The target is an RNA polymerase sigma-70 factor (ECF subfamily) from Chitinophagaceae.

Target sequence: MGNGNLQIEDDERDLLEQVARGDERAFSIIMNRYANRIYSYLIYWLKQPELAEEILQDIFTSLWKYKDTITGIDNFPGYIFVITRNRAKAALKQKMLGSQPINPDHLYKLTYGQTGQQELESKELMEILQRGIDQLPARRKEVFFLSRKEDLTYEEIAQRLGISRSAVRQHIVEALVFLRHYLKKNAGIIISILAGFVL

Starting minibinder sequence: PLFDDLSPEEERELVRRFRRAIRRGEPLEFVREYLREHRPEIEEMGRRAGLDPEELEIMISPLFGQLFFMLVMKFYFG

Co-folded model of the target and the binder:
């Protein structure tokens, strides 16, 4: 399955099945695949390397402890980032209630290196979505563009394109079904990063 | 109210404004401006939580992605 800029590997389902059976080498591959990104996210929030390392260890320890359930997770990259975000938010909430000062030198580097990160991930989401739109059949793409970017009603689109109103509706419905699946396959990590901050 | 606490009508109006920004090719700029406009409200939340200015900036950065994702999903998928 193509990953675009998300770097999702084709063999990940097989690796997760091996992890569920207790394969430590497969688990090491999964850890290496995610550890730096999780640590970077934790440092972004926490600004304390020792706390970030502790939480990183706890995440992988829990993943190994409950490994027999891992193949039941449809979106593993999203799942692991949701866990990471929740633990980072819990740790930050504890820090804010009785915390010590964040190291300014560490904060500067992480903030500067990540100041544009949310914008970069947002731009990448738009690019992935556009690639999905570009894969729509020509008439369906045209209908979708007129509906979303030109804000035409179904009736106005039908009149402009010389097709029935129900054909316009069908094109929209089928475009949305395709695009939802496309995003699930190609943007799972980005969506988890962007959406999970609310929780 | 901030974007995560809008009424359905307020949300629809925000999405209409986002559509105009998409047509101009400026969807990221729209989100940036929205957060700038609501900065005083966000700062008050941070002050109540005891965040210094640098901690506040770190907490604000995730809001960009959250708002952008909400708008993209609402705009394209309803």
């Amino acid at each position: 399955m193509g990953n675009g800029n998300l770097q999702i590997e084709d063999d990940e389902r097989d690796l997760l099945e091996q992890v569920a059976r207790g394969d430590e080498r497969a688990f090491s591959i999964i850890m290496n695949r995610y550890a730096n990104r999780i640590y970077s996210y934790l440092i972004y929030w926490l600004k304390q390397p020792e706390l970030a390392e502790e939480i990183l260890q706890d995440i992988f320890t829990s993943l190994w402890k409950y490994k027999d359930t891992i193949t039941g997770i449809d979106n593993f990259p999203g799942y692991i980032f949701v866990i990471t975000r929740n633990r980072a938010k819990a740790a930050l909430k504890q820090k804010m209630l009785g915390s010590q000062p964040i190291n300014p030198d560490h904060l500067y580097k992480l903030t500067y290196g990540q100041t544009g990160q949310q914008e970069l991930e947002s731009k990448e989401l738009m690019e992935i979505l556009q690639r999905g739109i570009d894969q729509l059949p020509a008439r369906r793409k045209e209908v979708f563009f007129l509906s979303r970017k030109e804000d035409l009603t179904y009736e106005e689109i039908a009149q402009r394109l010389g097709i029935s109103r129900s054909a316009v509706r069908q094109h929209i419905v089928e475009a949305l079904v395709f695009l939802r699946h496309y995003l699930k396959k190609n943007a799972g990590i980005i969506i988890s990063i962007l959406a999970g901050f609310v929780l | 109210p901030l974007f995560d606490d809008l009424s359905p009508e307020e949300e629809r109006e925000l999405v209409r404004r986002f559509r105009r920004a998409i047509r101009r090719g400026e969807p990221l700029e729209f989100v940036r401006e929205y957060l700038r406009e609501h900065r005083p409200e966000i700062e008050e939340m941070g002050r109540r939580a005891g965040l210094d200015p640098e901690e506040l900036e770190i907490m604000i950065s995730p809001l960009f992605g959250q708002l952008f994702f909400m708008l993209v999903m609402k705009f394209y998928f309803g």

All structures and effects on binding described here are computed, and none has been measured in an experiment.

The first design puts E11L into helix 1 of the binder and ranks lower than its parent, the starting sequence. Glu11 has no consistent contact with the target, yet with leucine there the complex cannot be modeled reliably. No lost contact of Glu11 explains this, and the glutamate stays.

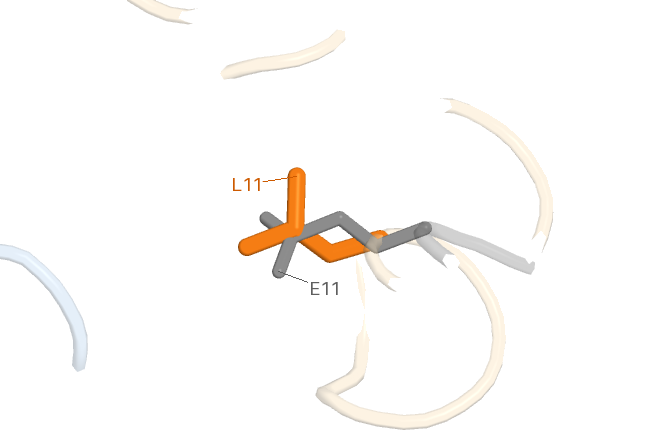
Close-up of E11L, with the old side chain in gray and the new in orange; target residues, blue in these views, are too distant to appear here. Dashes in these pictures mark polar contacts in a single prediction; the text counts only contacts that most of the models share.

P1M, at the binder's N-terminus, is predicted to be harmless. Neither proline nor methionine engages the target. The binder moves and its Gln66 picks up the target's Ala195, but to no advantage, so the parent is kept.

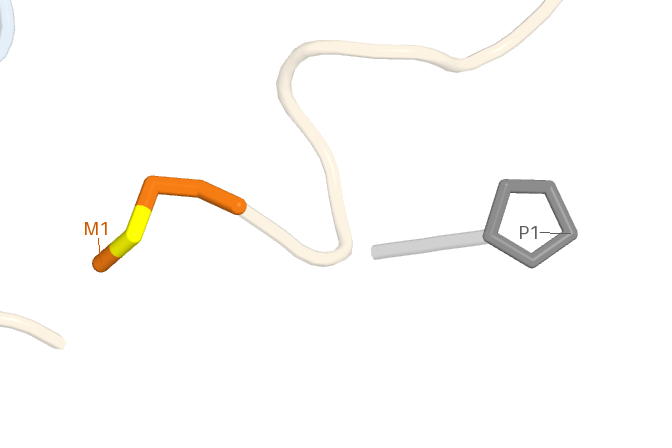
P1M, with the old binder superposed on the new pose and no target residue near enough to draw.

With L28F in helix 2, the design ranks level with the parent and is set aside. Phenylalanine lies against the same target residues as leucine, Ser122 and Lys123, so the larger side chain finds no new partner. The binder's Arg23 meanwhile leaves the target's Lys149.

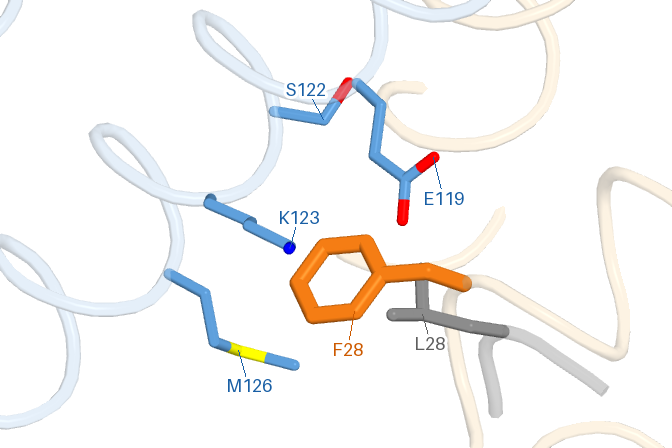
L28F beside target residues Glu119, Ser122, Lys123 and Met126.

Combining M59E, F68Y and Y76W in helix 3 leaves the prediction essentially unchanged. Glu59 forms a salt bridge to the target's Lys89 where methionine had no partner, and Tyr68 keeps the target's Ser122 while trading Met126 for Leu125. Trp76 retains the tyrosine's contacts with target Leu129, Ile133 and Phe144 and spreads onto Phe145, Arg148 and Lys149. That site seems to have room for a larger ring, but the added contacts bring no net gain, and none of the three is kept.

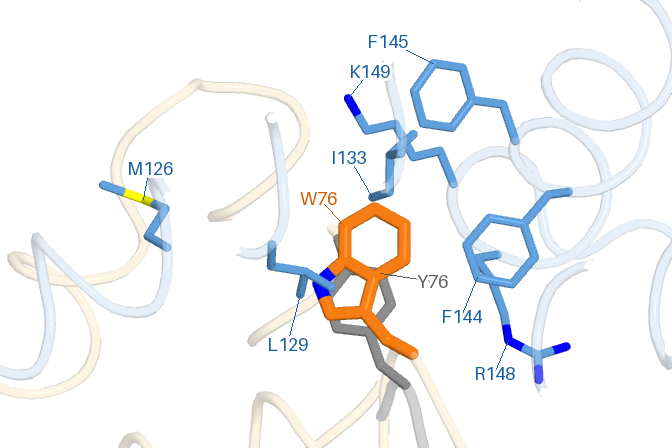
Y76W among target residues Leu129, Ile133, Phe144, Phe145, Arg148 and Lys149.

Another helix 3 combination, Q66V, F68H and F75L, comes out behind in the prediction. Val66 settles against the target's Val198, which glutamine only grazed, and His68 adds a hydrogen bond to the target's Ser122. Leu75 keeps its main-chain hydrogen bond to the target's Arg148 but loses the packing that the ring provided. That loss could be the cost, as could a polar histidine against the target's Met126, but this design cannot separate them.

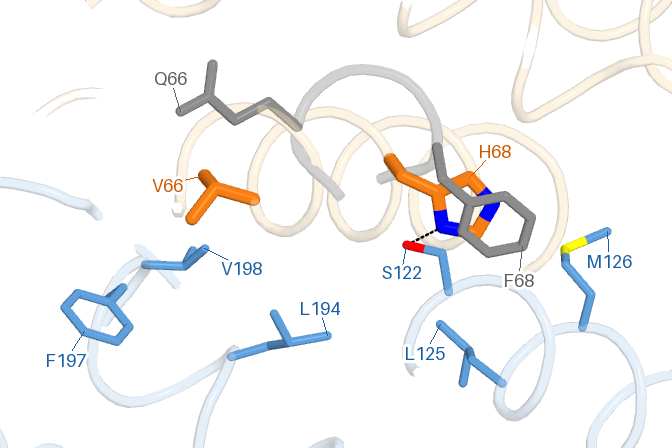
F68H and Q66V with target residues Ser122, Leu125, Met126, Leu194, Phe197 and Val198.

L28F in helix 2, together with I58V and S61D in helix 3, ranks far higher, and this design becomes the parent. Where Ser61 only brushed the target's Gln118, Asp61 lies along Gly116 to Gln118 and hydrogen-bonds to the backbone of Gln117 and Gln118. These residues begin a target helix, where free amide groups suit a carboxylate. As the binder repositions, Val58 meets the target's Asn75 and Gly78, whereas isoleucine only skimmed Thr111, and Phe28 reaches the target's Met126. The binder's Asp4 and Asp5 also pair with target Arg85 and Lys89. Helix capping is an attractive explanation, though the gain belongs to the three substitutions jointly.

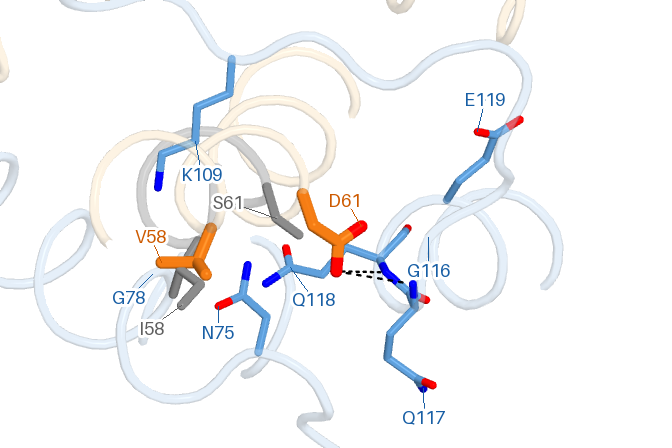
S61D and I58V near target Asn75, Gly78 and Gly116 to Glu119, with the old binder superposed on the new pose.

F75E, near the end of helix 3, is predicted to weaken binding greatly. Phe75 rests on the target's Arg148 and Lys149 and hydrogen-bonds to Arg148 through its main chain. Glutamate might look like a match for these basic residues, but it hardly reaches Arg148, and the salt bridges from the binder's Asp4 and Asp5 disappear too. The long stems of arginine and lysine probably serve here as a packing surface, for which charge is a poor substitute.

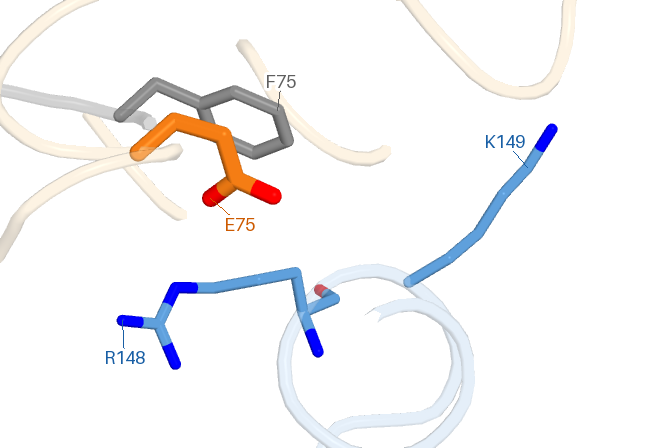
F75E next to target residues Arg148 and Lys149.

In the binder's N-terminal loop, D4N makes no real difference to the ranking. Asp4 pairs with the target's Arg85 and leans on Lys89, while asparagine holds neither, and the binder's Asp5 loses its salt bridge as well. These ion pairs seem to be worth little, as is common for charges near solvent. The parent stays as it is.

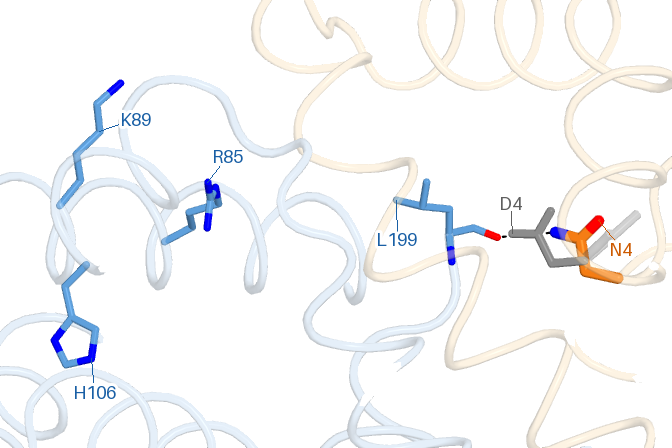
D4N with target residues Arg85, Lys89, His106 and Leu199.

The helix 2 substitution R39K is predicted to be neutral and is not carried forward. Arg39 lies against the target's Tyr108 and Leu110, and lysine makes no lasting contact, which suggests that this patch contributes little.

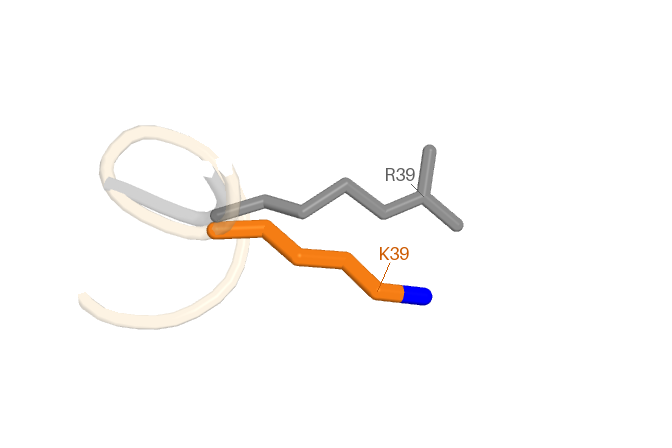
R39K, with the old binder overlaid on the new pose and no target residue within drawing range.

P62F, in helix 3, comes out ahead in the prediction and joins the parent. Pro62 sat on the target's Gly78 and Val82, whereas Phe62 meets Gln118 in a shifted pose. The salt bridges from the binder's Asp4 and Asp5 are lost, again suggesting that they are dispensable. Replacing proline restores a backbone amide and adds a large nonpolar surface. Either could help, and the contacts alone do not explain the gain.

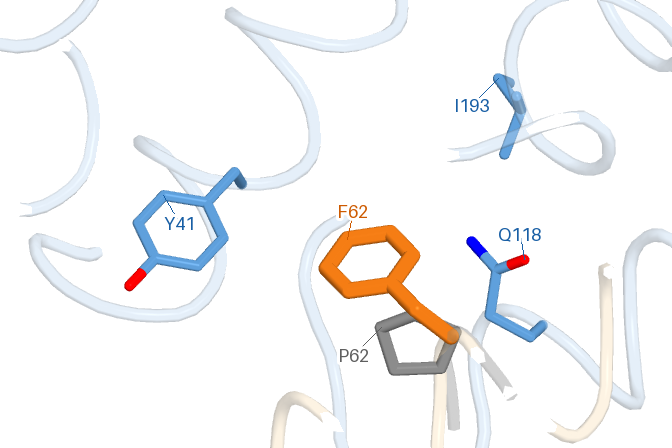
P62F with target residues Tyr41, Gln118 and Ile193, the old binder superposed on the new pose.

Reverting position 28 in helix 2 with F28L is harmless in the prediction. Leucine keeps the target's Ser122 and Lys123 and gives up Met126. Since L28F alone was also neutral, the earlier triple substitution probably owes its gain to position 58, position 61 or both. Phe28 remains in the parent.

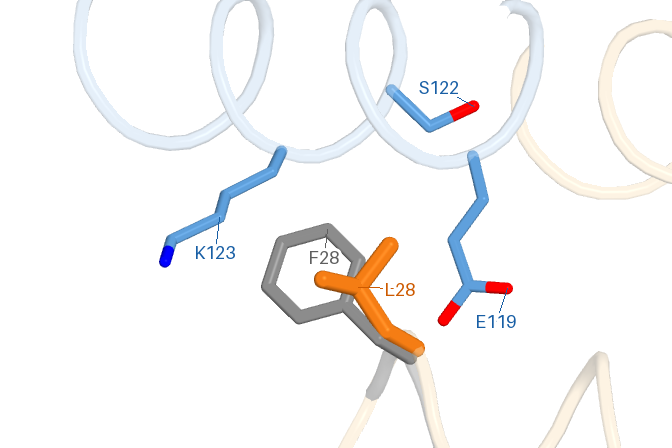
F28L beside target Glu119, Ser122 and Lys123, with the old binder overlaid on the new pose.

At the same position, F28M ranks alongside the parent and is not adopted. Methionine also covers the target's Ser122 and Lys123, touching Glu119 in place of Met126. This part of the target helix appears indifferent to the exact shape of a sizable nonpolar side chain.

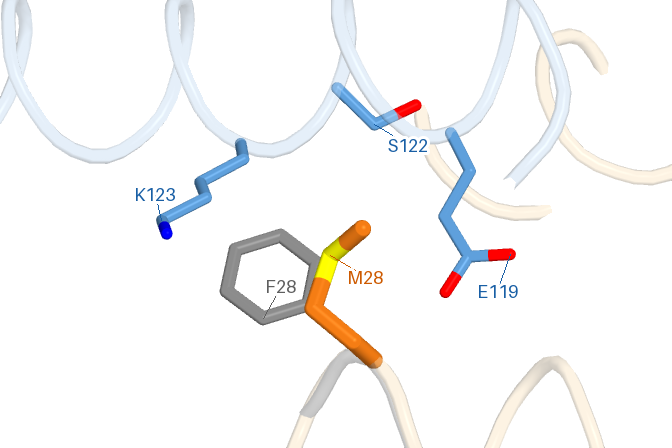
F28M beside target Glu119, Ser122 and Lys123, with the old binder overlaid on the new pose.

F77E, at the end of helix 3, is predicted to be very harmful. Phe77 sits among the target's Leu129, Leu176, Leu179, Arg180 and Leu183, while glutamate makes only glancing contact with Leu176 and Arg180. The likely penalty is the emptying of a leucine-lined pocket that cannot solvate a carboxylate, even with an arginine nearby.

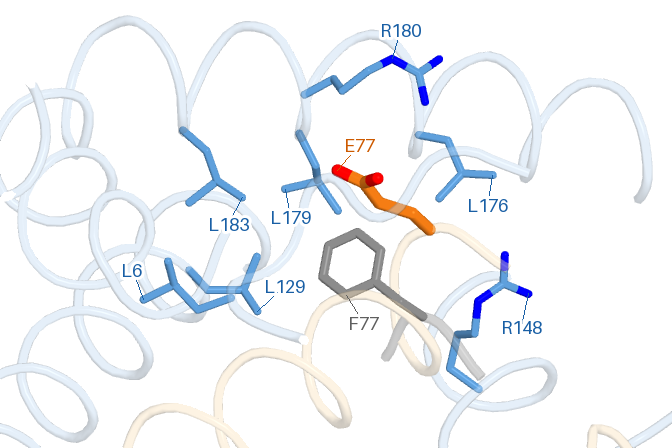
F77E among target residues Leu129, Leu176, Leu179, Arg180 and Leu183.

A design with E54K, D61Y and F68P, all in helix 3, falls far behind in the prediction. In the parent, Glu54 only grazes the target's Trp45, Asp61 bonds to the backbone of its Gln118, and Phe68 covers its Ser122 and Met126. The variant has no trustworthy placement on the target, so there are no new contacts to read. A mid-helix proline and the loss of the capping carboxylate are both plausible causes, and the charge reversal cannot be excluded.

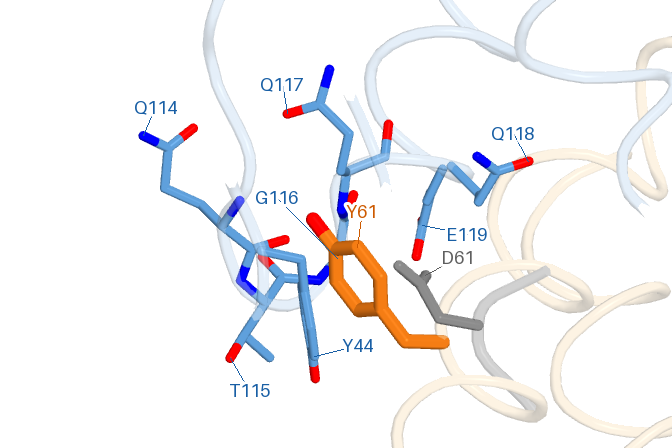
D61Y near target Tyr44 and Gln114 to Glu119, with the variant superposed on the parent's pose.

D4F, in the N-terminal loop, is predicted to strengthen binding and is carried forward. Asp4 has no stable partner in this parent, whereas phenylalanine rests on the target's loop residues Asp74 and Asn75. The binder resettles, bringing its Asp5, Leu51 and Glu54 to the target's Arg13, Tyr79 and Arg85, respectively. Asparagine here was neutral in an earlier parent, so the benefit more likely comes from adding the ring than from removing the charge.

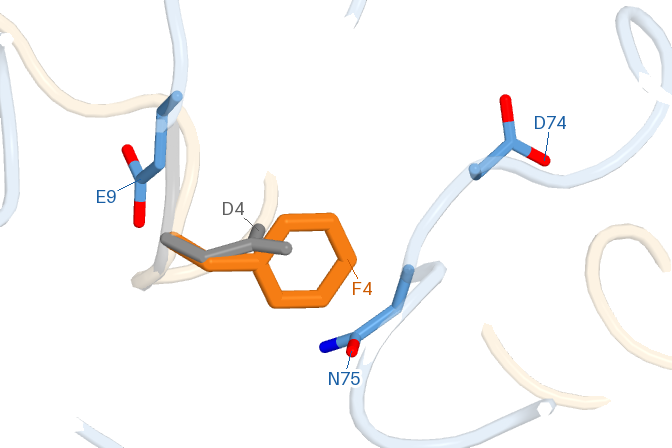
D4F with target residues Glu9, Asp74 and Asn75, the old binder superposed on the new pose.

With M59V in helix 3, the design ranks far lower. Met59 lies over the target's Gly78 and Val82, but Val59 ends up at Leu92 and Met96. The binder's Phe4 and Met45 also move away from the target's Asn75 and Asp74, so this whole region changes register. A long, flexible side chain may fill the space over the glycine in a way that valine cannot, and β-branching suits a helix less well. M59E was tolerated in an earlier combination, but Met59 had no target partner then.

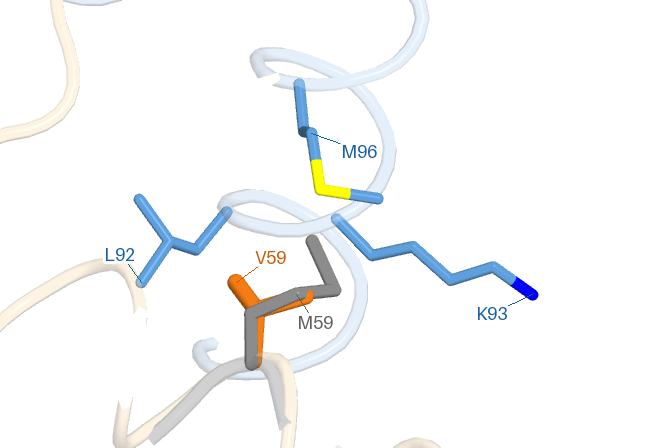
M59V with target residues Leu92, Lys93 and Met96, the old binder overlaid on the new pose.

The helix 3 reversion D61S is predicted to weaken binding. Serine touches the target's Gln114 and loses the aspartate's hydrogen bond to the Gln118 backbone, and the salt bridges from the binder's Asp5 and Glu54 go with it. This isolates one member of the earlier triple substitution and supports the inference that Asp61 helps by capping the target helix.

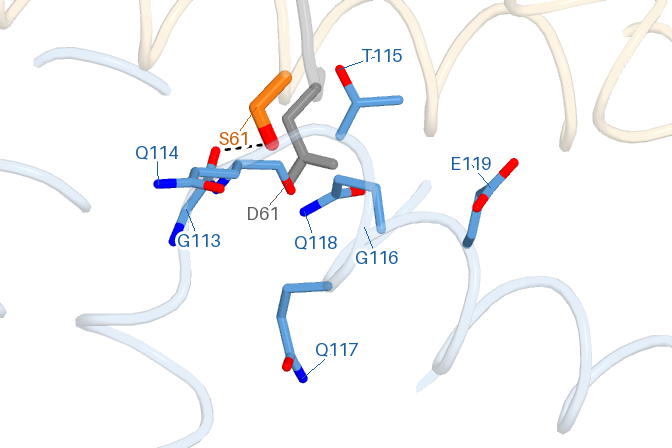
D61S alongside target residues Gly113 to Glu119.

The best design overall carries D4F, L28F, I58V, S61D and P62F. It ranks far above the starting binder, and its interface is predicted with confidence.

Final sequence: PLFFDLSPEEERELVRRFRRAIRRGEPFEFVREYLREHRPEIEEMGRRAGLDPEELEVMIDFLFGQLFFMLVMKFYFG

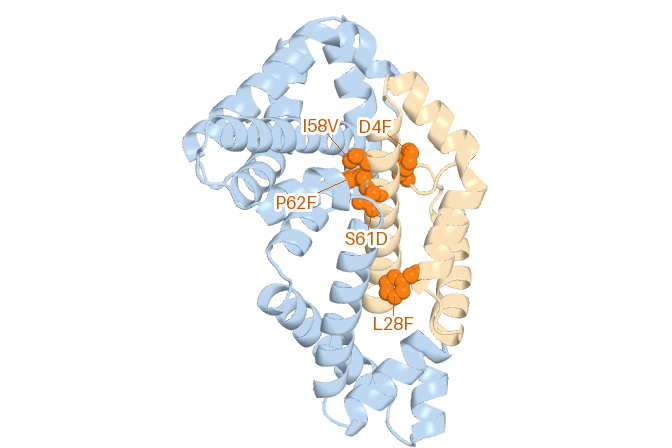
The final complex, with the target in pale blue, the binder in pale orange and the side chains that differ from the start as orange spheres.

Against this target, the predictions favor an aromatic end to binder helix 3. Phe77 fills the pocket around target Leu176, Leu179 and Leu183, Tyr76 covers target Leu129, Ile133 and Phe144, and Phe75 lies on target Arg148 and Lys149. Earlier in that helix they favor aspartate at position 61, facing the backbone of target Gln118. They also favor methionine at 59 over target Gly78 and Val82, and phenylalanine at 62, which in the final model lies among target Pro77, Gly78, Phe81, Phe197 and Val198. A phenylalanine at binder position 4 extends the interface to the target's Asp74 and Asn75.

Binder position 28 accepts leucine, phenylalanine or methionine, and the substitutions tried at 1 and 39 matter little. The salt bridges from binder Arg19 and Arg32 to target Asp151 and Glu119 appear in both the starting and final models, but their worth is untested. The predictions argue against glutamate at binder positions 75 and 77, valine at 59, serine at 61 and leucine at 11. Histidine and proline at 68 are suspect, though seen only in combinations, so phenylalanine is the safer choice there. Overall, the models favor keeping nonpolar packing and the hydrogen bond to the target's Gln118 backbone over collecting extra salt bridges.